Mutating a minibinder against a Lunatimonas protein

The target is a gamma-glutamylcyclotransferase family protein from Lunatimonas.

Target sequence: MDCLFVYGTLRSGYGHPLGVVLETEAKFLGVGYVHGYLYDLGEYPGIRLDPTTENRVIGEVYQLDYPDQMFPEFDYYEGVSEIYSPEFPYRRVKGTVFIENEPYPYVWMYEYHGDTADLPQIMHGDYLVFLKDRKSK

Starting binder: MSLMEELVERARRQVEATRNVIKNADMEELMELHKELKEIKDELEEVAEENPEEISEEFLEILKELDEIMREIADLVREQMRRNGWKKKR

Co-folded model of the target and the binder:
Amino acid sequence: MDCLFVYGTLRSGYGHPLGVVLETEAKFLGVGYVHGYLYDLGEYPGIRLDPTTENRVIGEVYQLDYPDQMFPEFDYYEGVSEIYSPEFPYRRVKGTVFIENEPYPYVWMYEYHGDTADLPQIMHGDYLVFLKDRKSK
Amino acid sequence: MSLMEELVERARRQVEATRNVIKNADMEELMELHKELKEIKDELEEVAEENPEEISEEFLEILKELDEIMREIADLVREQMRRNGWKKKR
């Protein structure tokens, strides 16, 4: 399985250096959404999946050209691949992404598994819009 | 000149300019160079989809050069990230 859904700092237009790798070494499959919640962690976002909510988190789906090389690189950036601990609460999980409202199961994404009770939720689900709105204030 | 021919010439100039500076580019410059090349490549592909009769050997050659230089940039980005630390800060 070689597809990745990105919803935060790896999205096109955010400007992270790993975004260059993603744009160069993957096929863009489309803009889509997952069912779940998007939280603001300050320097980056996190999601919590929930297939029962109507709430949507917006992102981009890529098919990776070199998944065996690329997933370890993204895992390292996300803090998953070296050591799992309570201090590194992200996990790479499989989920269903909807592109043009059609479901695509078995897509990888990074889910935040820490405490969300005190985190601001980004209700509209689009991290780049959230950042743009914050800047224009 | 047709739109395709203009885009091919623009791409050729941008690739050449990129090759002249890439070895000394810092991260910000690498990301800007990649963005500019990606924009030209996307325009070339869009025009080719709309006008397949304009696909030429020059078009195919410049797409190959674009892919090669963009891959070089991605590798340089990886190298600089490894030197500077590249994982999320908590």

All structures and binding changes here come from a model's prediction of each variant's interface, not from measurement.

Design 1 makes the binder mutations p.Ala74His, p.Lys89Ser and p.Arg90Phe. Ala74 on helix 3 rests against target Val21 and Thr24, while in the tail Lys89 hydrogen-bonds to target Tyr44 and Arg90 meets target Glu87 and Phe88. The model says this set greatly weakens the interface, so the starting binder remains the parent, the best design so far. The variant cannot be placed reliably; histidine may be too large for alanine's space.

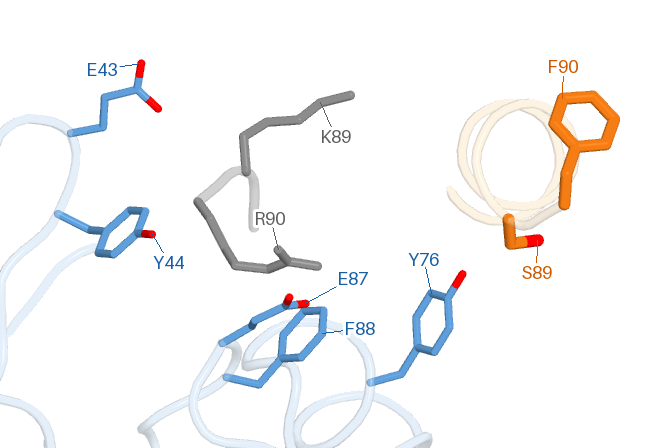
Mutations p.Arg90Phe and p.Lys89Ser, overlaid on the parent's pose near target Tyr44, Glu87 and Phe88, with old side chains gray, new ones orange and target residues blue. Throughout, dashed lines are the polar contacts of just the one model drawn; a bond that most other predictions lack is treated as absent in the text.

Design 2 combines p.Met27Phe, p.Met81Tyr and p.Trp86Tyr. Both methionines touch target Pro17, Met81 also meets target Leu18, and Trp86 lies against target Leu18, Glu73 and Tyr76. The thing to know about this trio is that it sharply weakens the predicted interaction. Phe27 makes no lasting contact and Tyr86 keeps only target Tyr76, although Tyr81 adds target His16. These rings probably fit the nonpolar patch less well than the originals.

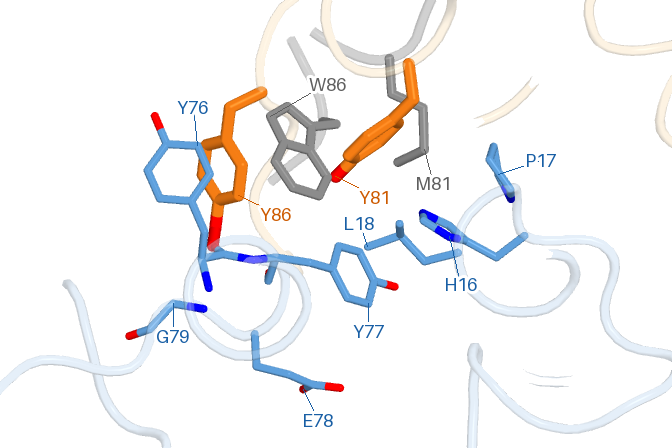
Mutations p.Met81Tyr and p.Trp86Tyr beside target His16, Pro17, Leu18 and Tyr76.

Design 3 carries p.Met27Tyr, p.Met70Asp and p.Val77Ile. Met27 and Val77 contact target Pro17, and Met70 grazes target Thr24. Per the model, binding moves far downward relative to the parent. Ile77 adds target Val20, but Tyr27 disengages and binder Ala74 loses target Val21. A ring may again be a poor substitute for flexible Met27.

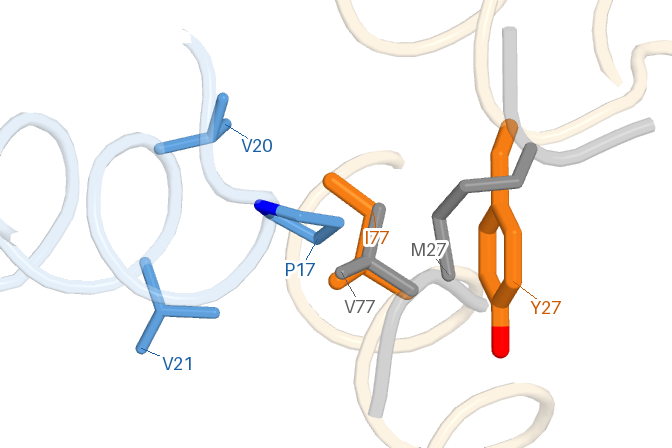
Mutations p.Val77Ile and p.Met27Tyr near target Pro17, Val20 and Val21.

Design 4 introduces p.Ala74Gln, p.Trp86Phe and p.Lys89Thr. Ala74 faces target Val21 and Thr24, Trp86 spans target Leu18, Glu73 and Tyr76, and Lys89 bonds to target Tyr44. The prediction is that these may render the binder far less potent at binding. No dependable pose emerges, so crowding at position 74 is only a guess.

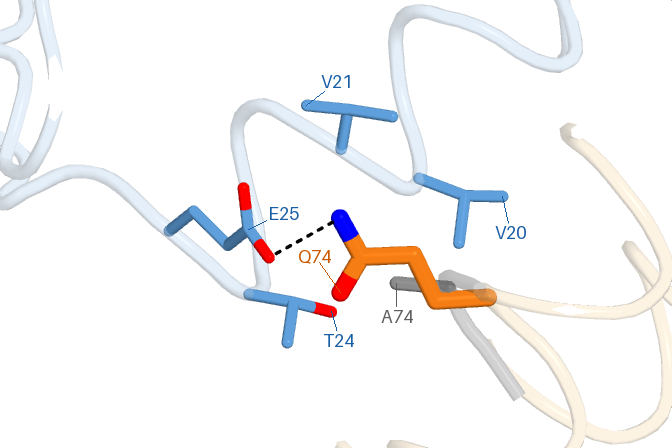
Mutation p.Ala74Gln among target Val20, Val21, Thr24 and Glu25.

Design 5 makes p.Lys38Gln, p.Arg78Tyr and p.Lys88Glu. Lys38 touches target Glu23, Arg78 forms salt bridges with target Glu25 and Glu73, and Lys88 forms one with target Glu78. With these mutations, the binder's modelled hold loosens drastically. Its placement is uncertain, but removing positive charges and adding a negative one plausibly suits this acidic surface badly.

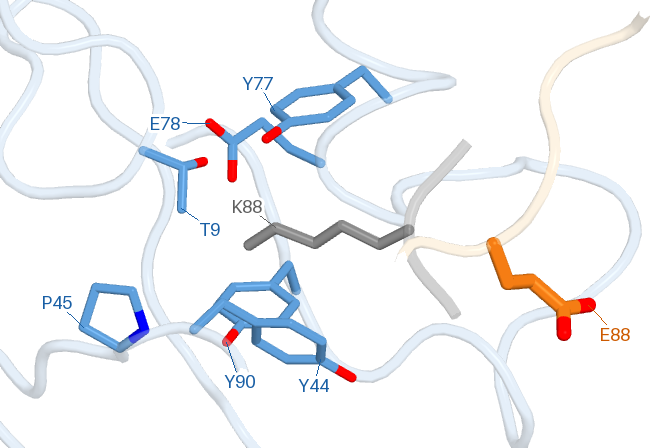
Mutation p.Lys88Glu near target Tyr44, Tyr77 and Glu78.

Design 6 brings p.Met31Phe, p.Met81Val and p.Lys87Ile. Met31 covers target Gly15, His16 and Pro17, Met81 meets target Pro17 and Leu18, and Lys87 lies along target Tyr76 and Tyr77. The model says the interface becomes much weaker. Phe31 touches target Gly15 and Val20, Val81 only brushes target Leu18, and Ile87 keeps target Tyr76. Valine may be too short to replace Met81.

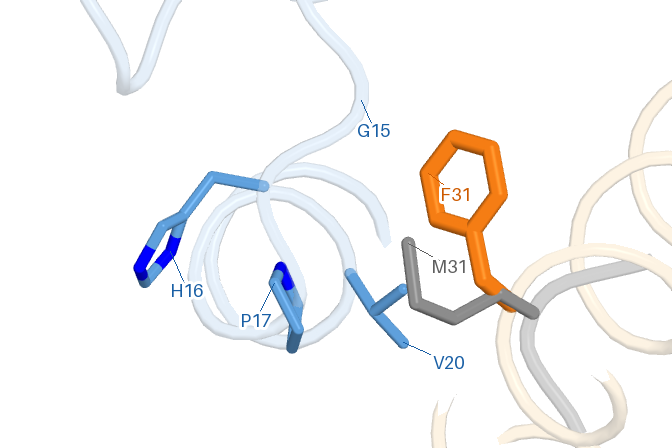
Mutation p.Met31Phe beside target Gly15, His16, Pro17 and Val20.

Design 7 tries p.Arg71Lys, p.Lys88Leu and p.Arg90Gln. Arg71 hydrogen-bonds to target Tyr66, Lys88 engages target Tyr44, Tyr77 and Glu78, and Arg90 meets target Glu87 and Phe88. The thing to know is that the predicted interaction stays about the same, and the parent is kept. Leu88 and Gln90 lose contacts, but Lys71 pairs with target Glu25 and binder Lys89 takes over the bridge to target Glu78, which may compensate.

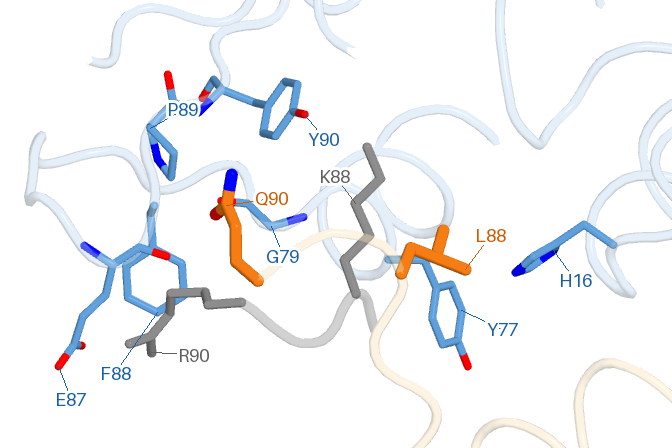
Mutations p.Lys88Leu and p.Arg90Gln near target Tyr77, Glu87 and Phe88.

Design 8 combines p.His34Gln, p.Val77Trp and p.Arg78Met. His34 on helix 2 touches target Val20 and bonds to target Thr24, Val77 sits on target Pro17, and Arg78 bridges target Glu25 and Glu73. Per the model, binding falls steeply. The binder shifts, with Gln34 on target Pro17 and Val20, Trp77 reaching target His16 and Tyr77, and Met78 on target Leu18 and Glu73. Added bulk and lost salt bridges could both contribute.

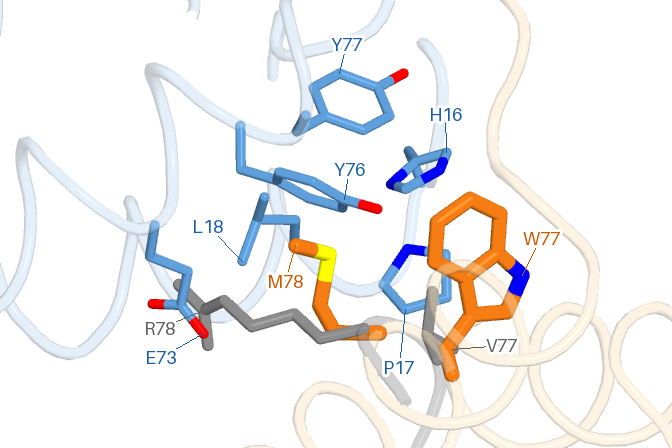
Mutations p.Arg78Met and p.Val77Trp near target Pro17, Leu18, Glu73 and Tyr77, with the parent overlaid on the new pose.

Design 9 makes p.Met31Ala, p.Lys38Leu and p.Met70Ala. Met31 covers target Gly15 through Pro17, Lys38 touches target Glu23, and Met70 skims target Thr24. By the model's estimate, these may leave the binder much less potent at binding. Ala31 hardly reaches the target, while Leu38 and Ala70 keep the earlier contacts. Reduced packing and a lost charge beside target Glu23 are possible causes.

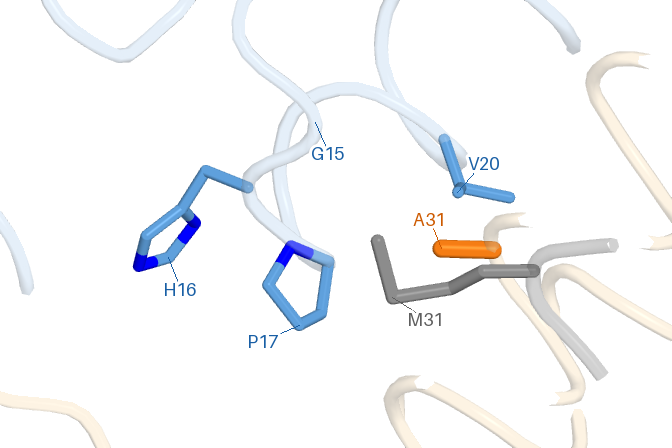
Mutation p.Met31Ala opposite target Gly15, His16, Pro17 and Val20.

Design 10 carries p.His34Phe, p.Arg71His and p.Lys88Ile. The old residues hydrogen-bond to target Thr24, Tyr66 and the Tyr77 backbone, respectively. With this set, the predicted hold loosens. Phe34 lies against target Val20, Glu23 and Thr24, His71 bonds to the backbone of target Thr24, and Ile88 moves to target Tyr76. Phenylalanine's inability to replace histidine's hydrogen bond may matter.

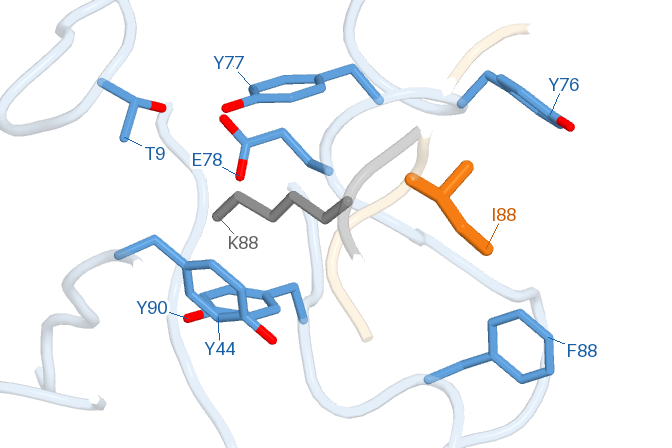
Mutation p.Lys88Ile near target Tyr44, Tyr76, Tyr77 and Glu78.

Design 11 introduces p.Lys38Glu, p.Arg78Leu and p.Arg90Glu. Lys38 faces target Glu23, Arg78 target Glu25 and Glu73, and Arg90 target Glu87. The model says these mutations severely weaken the interface. It offers no trustworthy arrangement, though repulsion between the new glutamates and the target's is a reasonable suspicion.

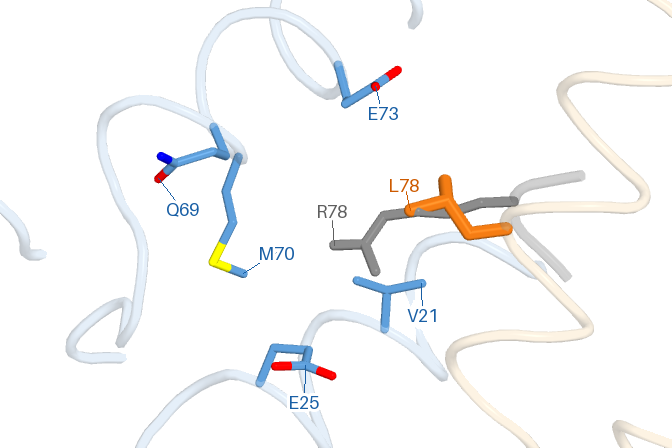
Mutation p.Arg78Leu beside target Val21, Glu25 and Glu73.

Design 12 tries p.Val77Ala, p.Arg78Met and p.Lys87Glu. Val77 touches target Pro17, Arg78 pairs with target Glu25 and Glu73, and Lys87 meets target Tyr76 and Tyr77. The thing to know here is that the computed interaction weakens greatly. Ala77 loses contact and Glu87 nearly does. Met78 rests on target Leu18, Val21 and Glu73, suggesting that nonpolar contact cannot stand in for arginine's charge.

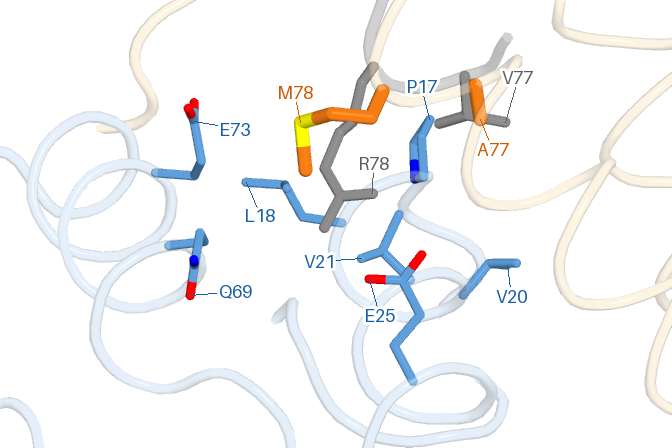
Mutations p.Arg78Met and p.Val77Ala near target Pro17, Val21, Glu25 and Glu73.

Design 13 makes p.Lys41Arg, p.Asp67Lys and p.Lys88Pro. Lys41 on helix 2 and Asp67 on helix 3 have no stable target partner, while Lys88 engages target Tyr44, Tyr77 and Glu78. Per the model, binding moves upward, and this design becomes the parent with all three mutations. Arg41 hydrogen-bonds to the backbone of target Glu23, Pro88 rests on target Tyr76 and Tyr77, and binder Lys89 assumes the backbone bond to target Tyr77. Proline may steady the tail, and Lys67, though out of contact, may complement the target's negative charge. Their separate contributions are unknown.

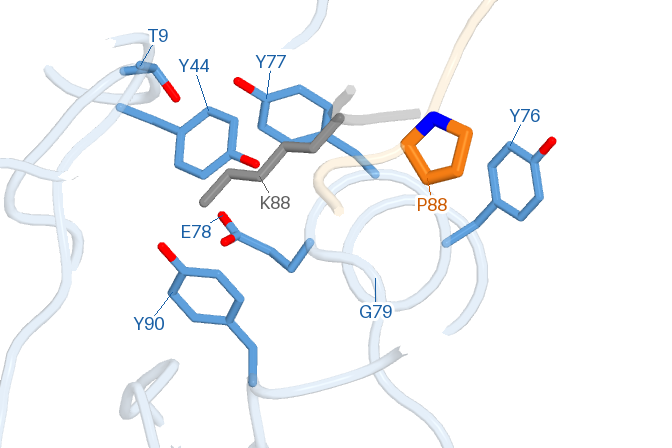
Mutation p.Lys88Pro beside target Tyr44, Tyr76, Tyr77 and Glu78.

Design 14 adds p.Lys38Leu, p.Glu45Tyr and p.Glu46Ala on helix 2. Of these positions, only Lys38 consistently touches the target, at Glu23. The model suggests they may render the binder less potent at binding than its new parent. Leu38 keeps that contact and the other two gain none, but binder Arg41 loses its hydrogen bond. The area around target Glu23 may prefer a positive neighbour.

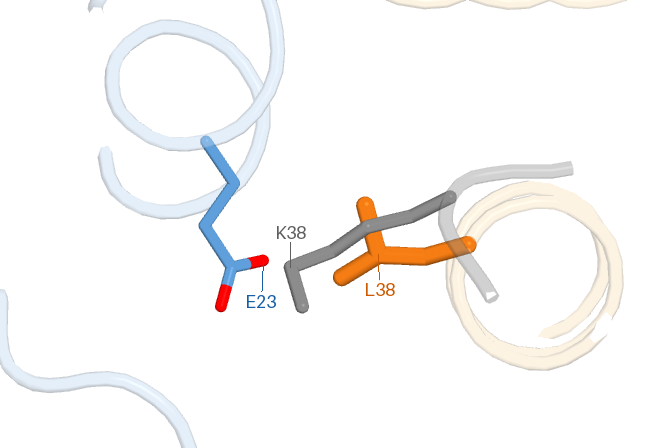
Mutation p.Lys38Leu next to target Glu23.

Design 15 combines p.Arg10Glu, p.Glu45Tyr and p.Ala74Ser. Arg10 on helix 1 and Glu45 make no lasting target contact, and Ala74 sits against target Val21 and Thr24. With these changes, the computed hold loosens greatly. Ser74 hydrogen-bonds to target Glu25 but gives up target Val21. A hydroxyl may suit this snug site poorly, though the charge reversal at position 10 could also count.

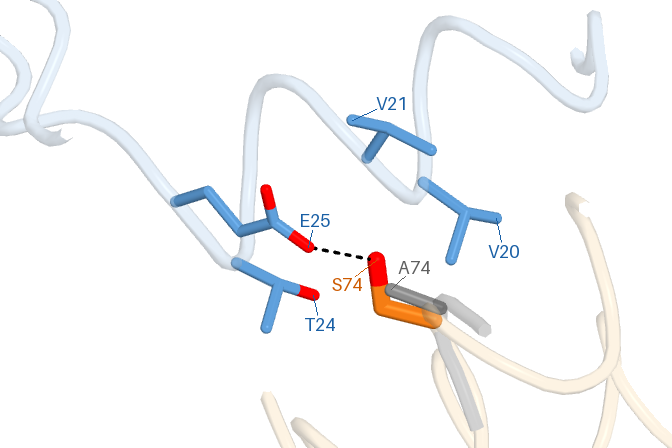
Mutation p.Ala74Ser among target Val20, Val21, Thr24 and Glu25.

Design 16 carries p.Phe59Tyr, p.Ala74Val and p.Pro88Arg. Phe59 has no regular target partner, Ala74 meets target Val21 and Thr24, and Pro88 meets target Tyr76 and Tyr77. The model says the interface weakens greatly. Val74 adds target Val20 and Arg88 bonds to the backbone of target Tyr76 and Val80, yet binder Arg41 loses its bond and binder Lys89 leaves target Tyr90. Extra bulk at position 74 or a freer tail may disturb the fit.

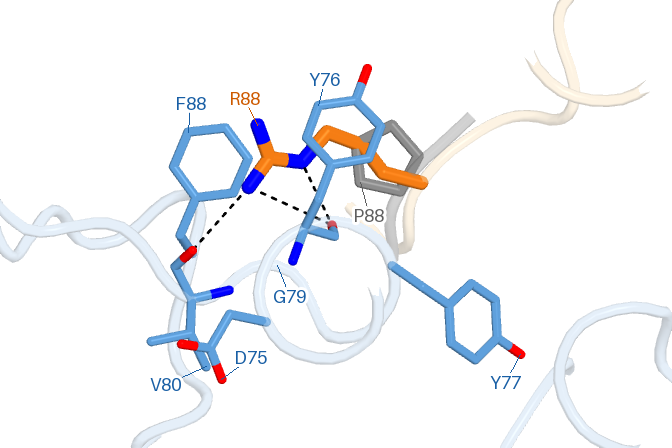
Mutation p.Pro88Arg near target Tyr76, Tyr77, Val80 and Phe88.

Design 17 introduces p.Met70Thr, p.Trp86Phe and p.Lys89Asn. Met70 grazes target Thr24, Trp86 contacts target Leu18 and Tyr76, and Lys89 lies among target Tyr44, Tyr77 and Tyr90 while pairing with target Glu78. The thing to know about this set is that it leaves the predicted interaction far weaker. Phe86 moves to target His16 and Tyr77, and Asn89 merely brushes target Tyr44. The tail has probably lost an anchor that needs lysine's length and charge.

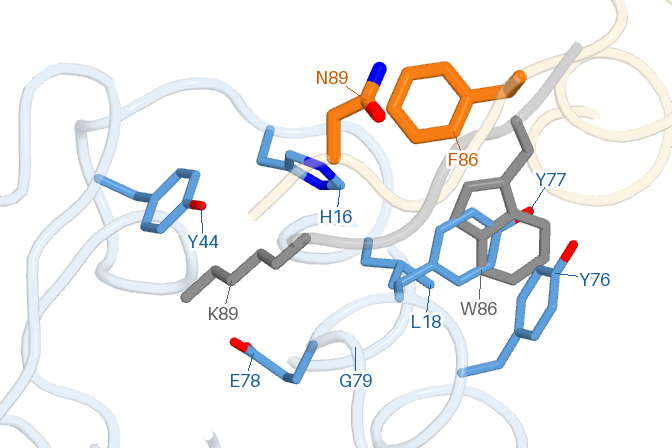
Mutations p.Lys89Asn and p.Trp86Phe near target His16, Leu18, Tyr44, Tyr77 and Glu78.

Design 18 tries p.Met31Lys, p.Glu49Asp and p.Lys87Gly. Met31 covers target Gly15 through Pro17, Glu49 has no stable target contact, and Lys87 now only skims target Tyr77. The prediction is that these may render the binder more potent at binding, and all three pass into the new parent. Lys31 hydrogen-bonds to the backbone of target Gly15, binder His34 bonds to target Glu23, and binder Val77 gains target Val20, while the tail sheds some packing. Lysine may suit the exposed loop backbone and glycine may let the tail settle, but neither is tested alone.

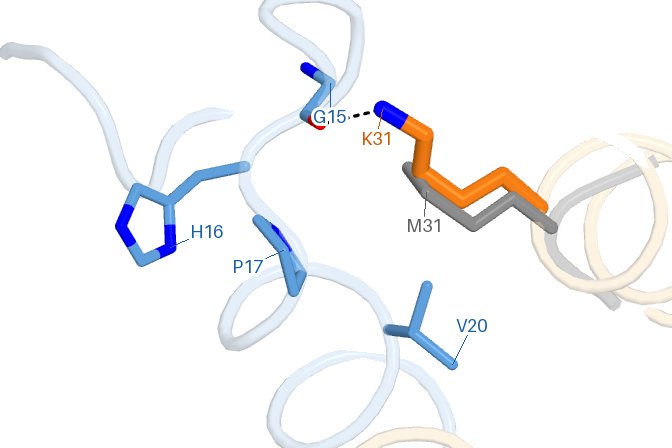
Mutation p.Met31Lys beside target Gly15, His16, Pro17 and Val20.

Design 19 makes p.His34Asn, p.Ile73Val and p.Ala74Ser. His34 contacts target Val20 and Glu23, Ile73 brushes target Val20, and Ala74 faces target Val21 and Thr24. With these mutations, the modelled hold loosens sharply. Asn34 bonds to target Thr24 in place of Glu23, Val73 falls out of contact, and Ser74 again bonds to target Glu25. The contacts do not clearly explain so large a drop.

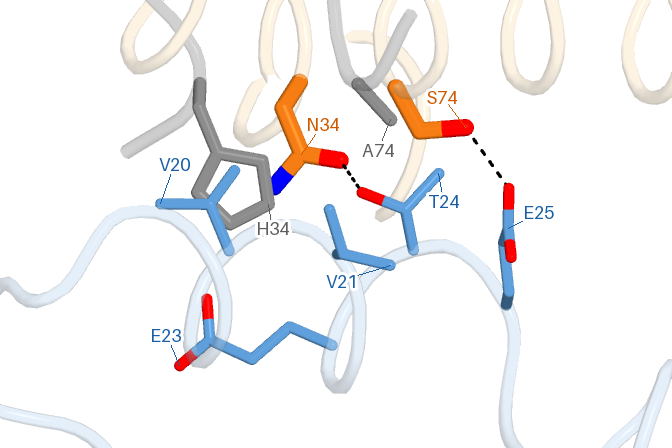
Mutations p.His34Asn and p.Ala74Ser near target Val20, Glu23, Thr24 and Glu25.

The best overall is design 18, predicted to bind far better than the starting binder, with a confidently modelled interface. It carries p.Met31Lys, p.Lys41Arg, p.Glu49Asp, p.Asp67Lys, p.Lys87Gly and p.Lys88Pro.

Final binder: MSLMEELVERARRQVEATRNVIKNADMEELKELHKELKEIRDELEEVADENPEEISEEFLEILKELKEIMREIADLVREQMRRNGWGPKR

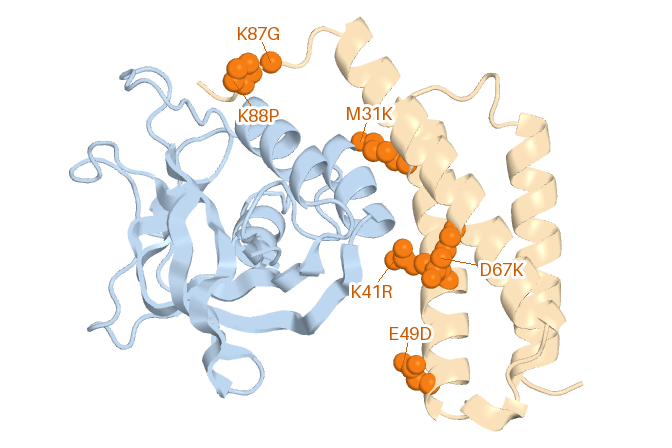
The final complex, with the target pale blue, the binder pale orange and side chains that differ from the start as orange spheres.

Because every design changes several residues, the preferences of single positions are inferences. The predictions favor a closely fitted nonpolar centre, with binder Met27, Ala74, Val77 and Met81 over target Pro17, Leu18, Val20 and Val21, and binder Trp86 alongside. Around it they favor positive charges and hydrogen-bond donors: binder Arg78 between target Glu25 and Glu73, binder His34, Lys38 and Arg41 around target Glu23, and binder Lys31 at the backbone of target Gly15. In the binder's tail they favor Gly87 and Pro88 leading into Lys89, which lies among the target's tyrosines and pairs with target Glu78.

The predictions disfavor enlarging binder Ala74 or making it polar, resizing binder Val77, putting rings in place of binder Met27 or Met81, and shrinking binder Trp86 or Lys89. They also argue against neutralizing binder Arg78 or placing acidic side chains opposite the target's glutamates. Extra contacts alone are a poor guide, since several designs gain them and are still predicted to bind much more weakly.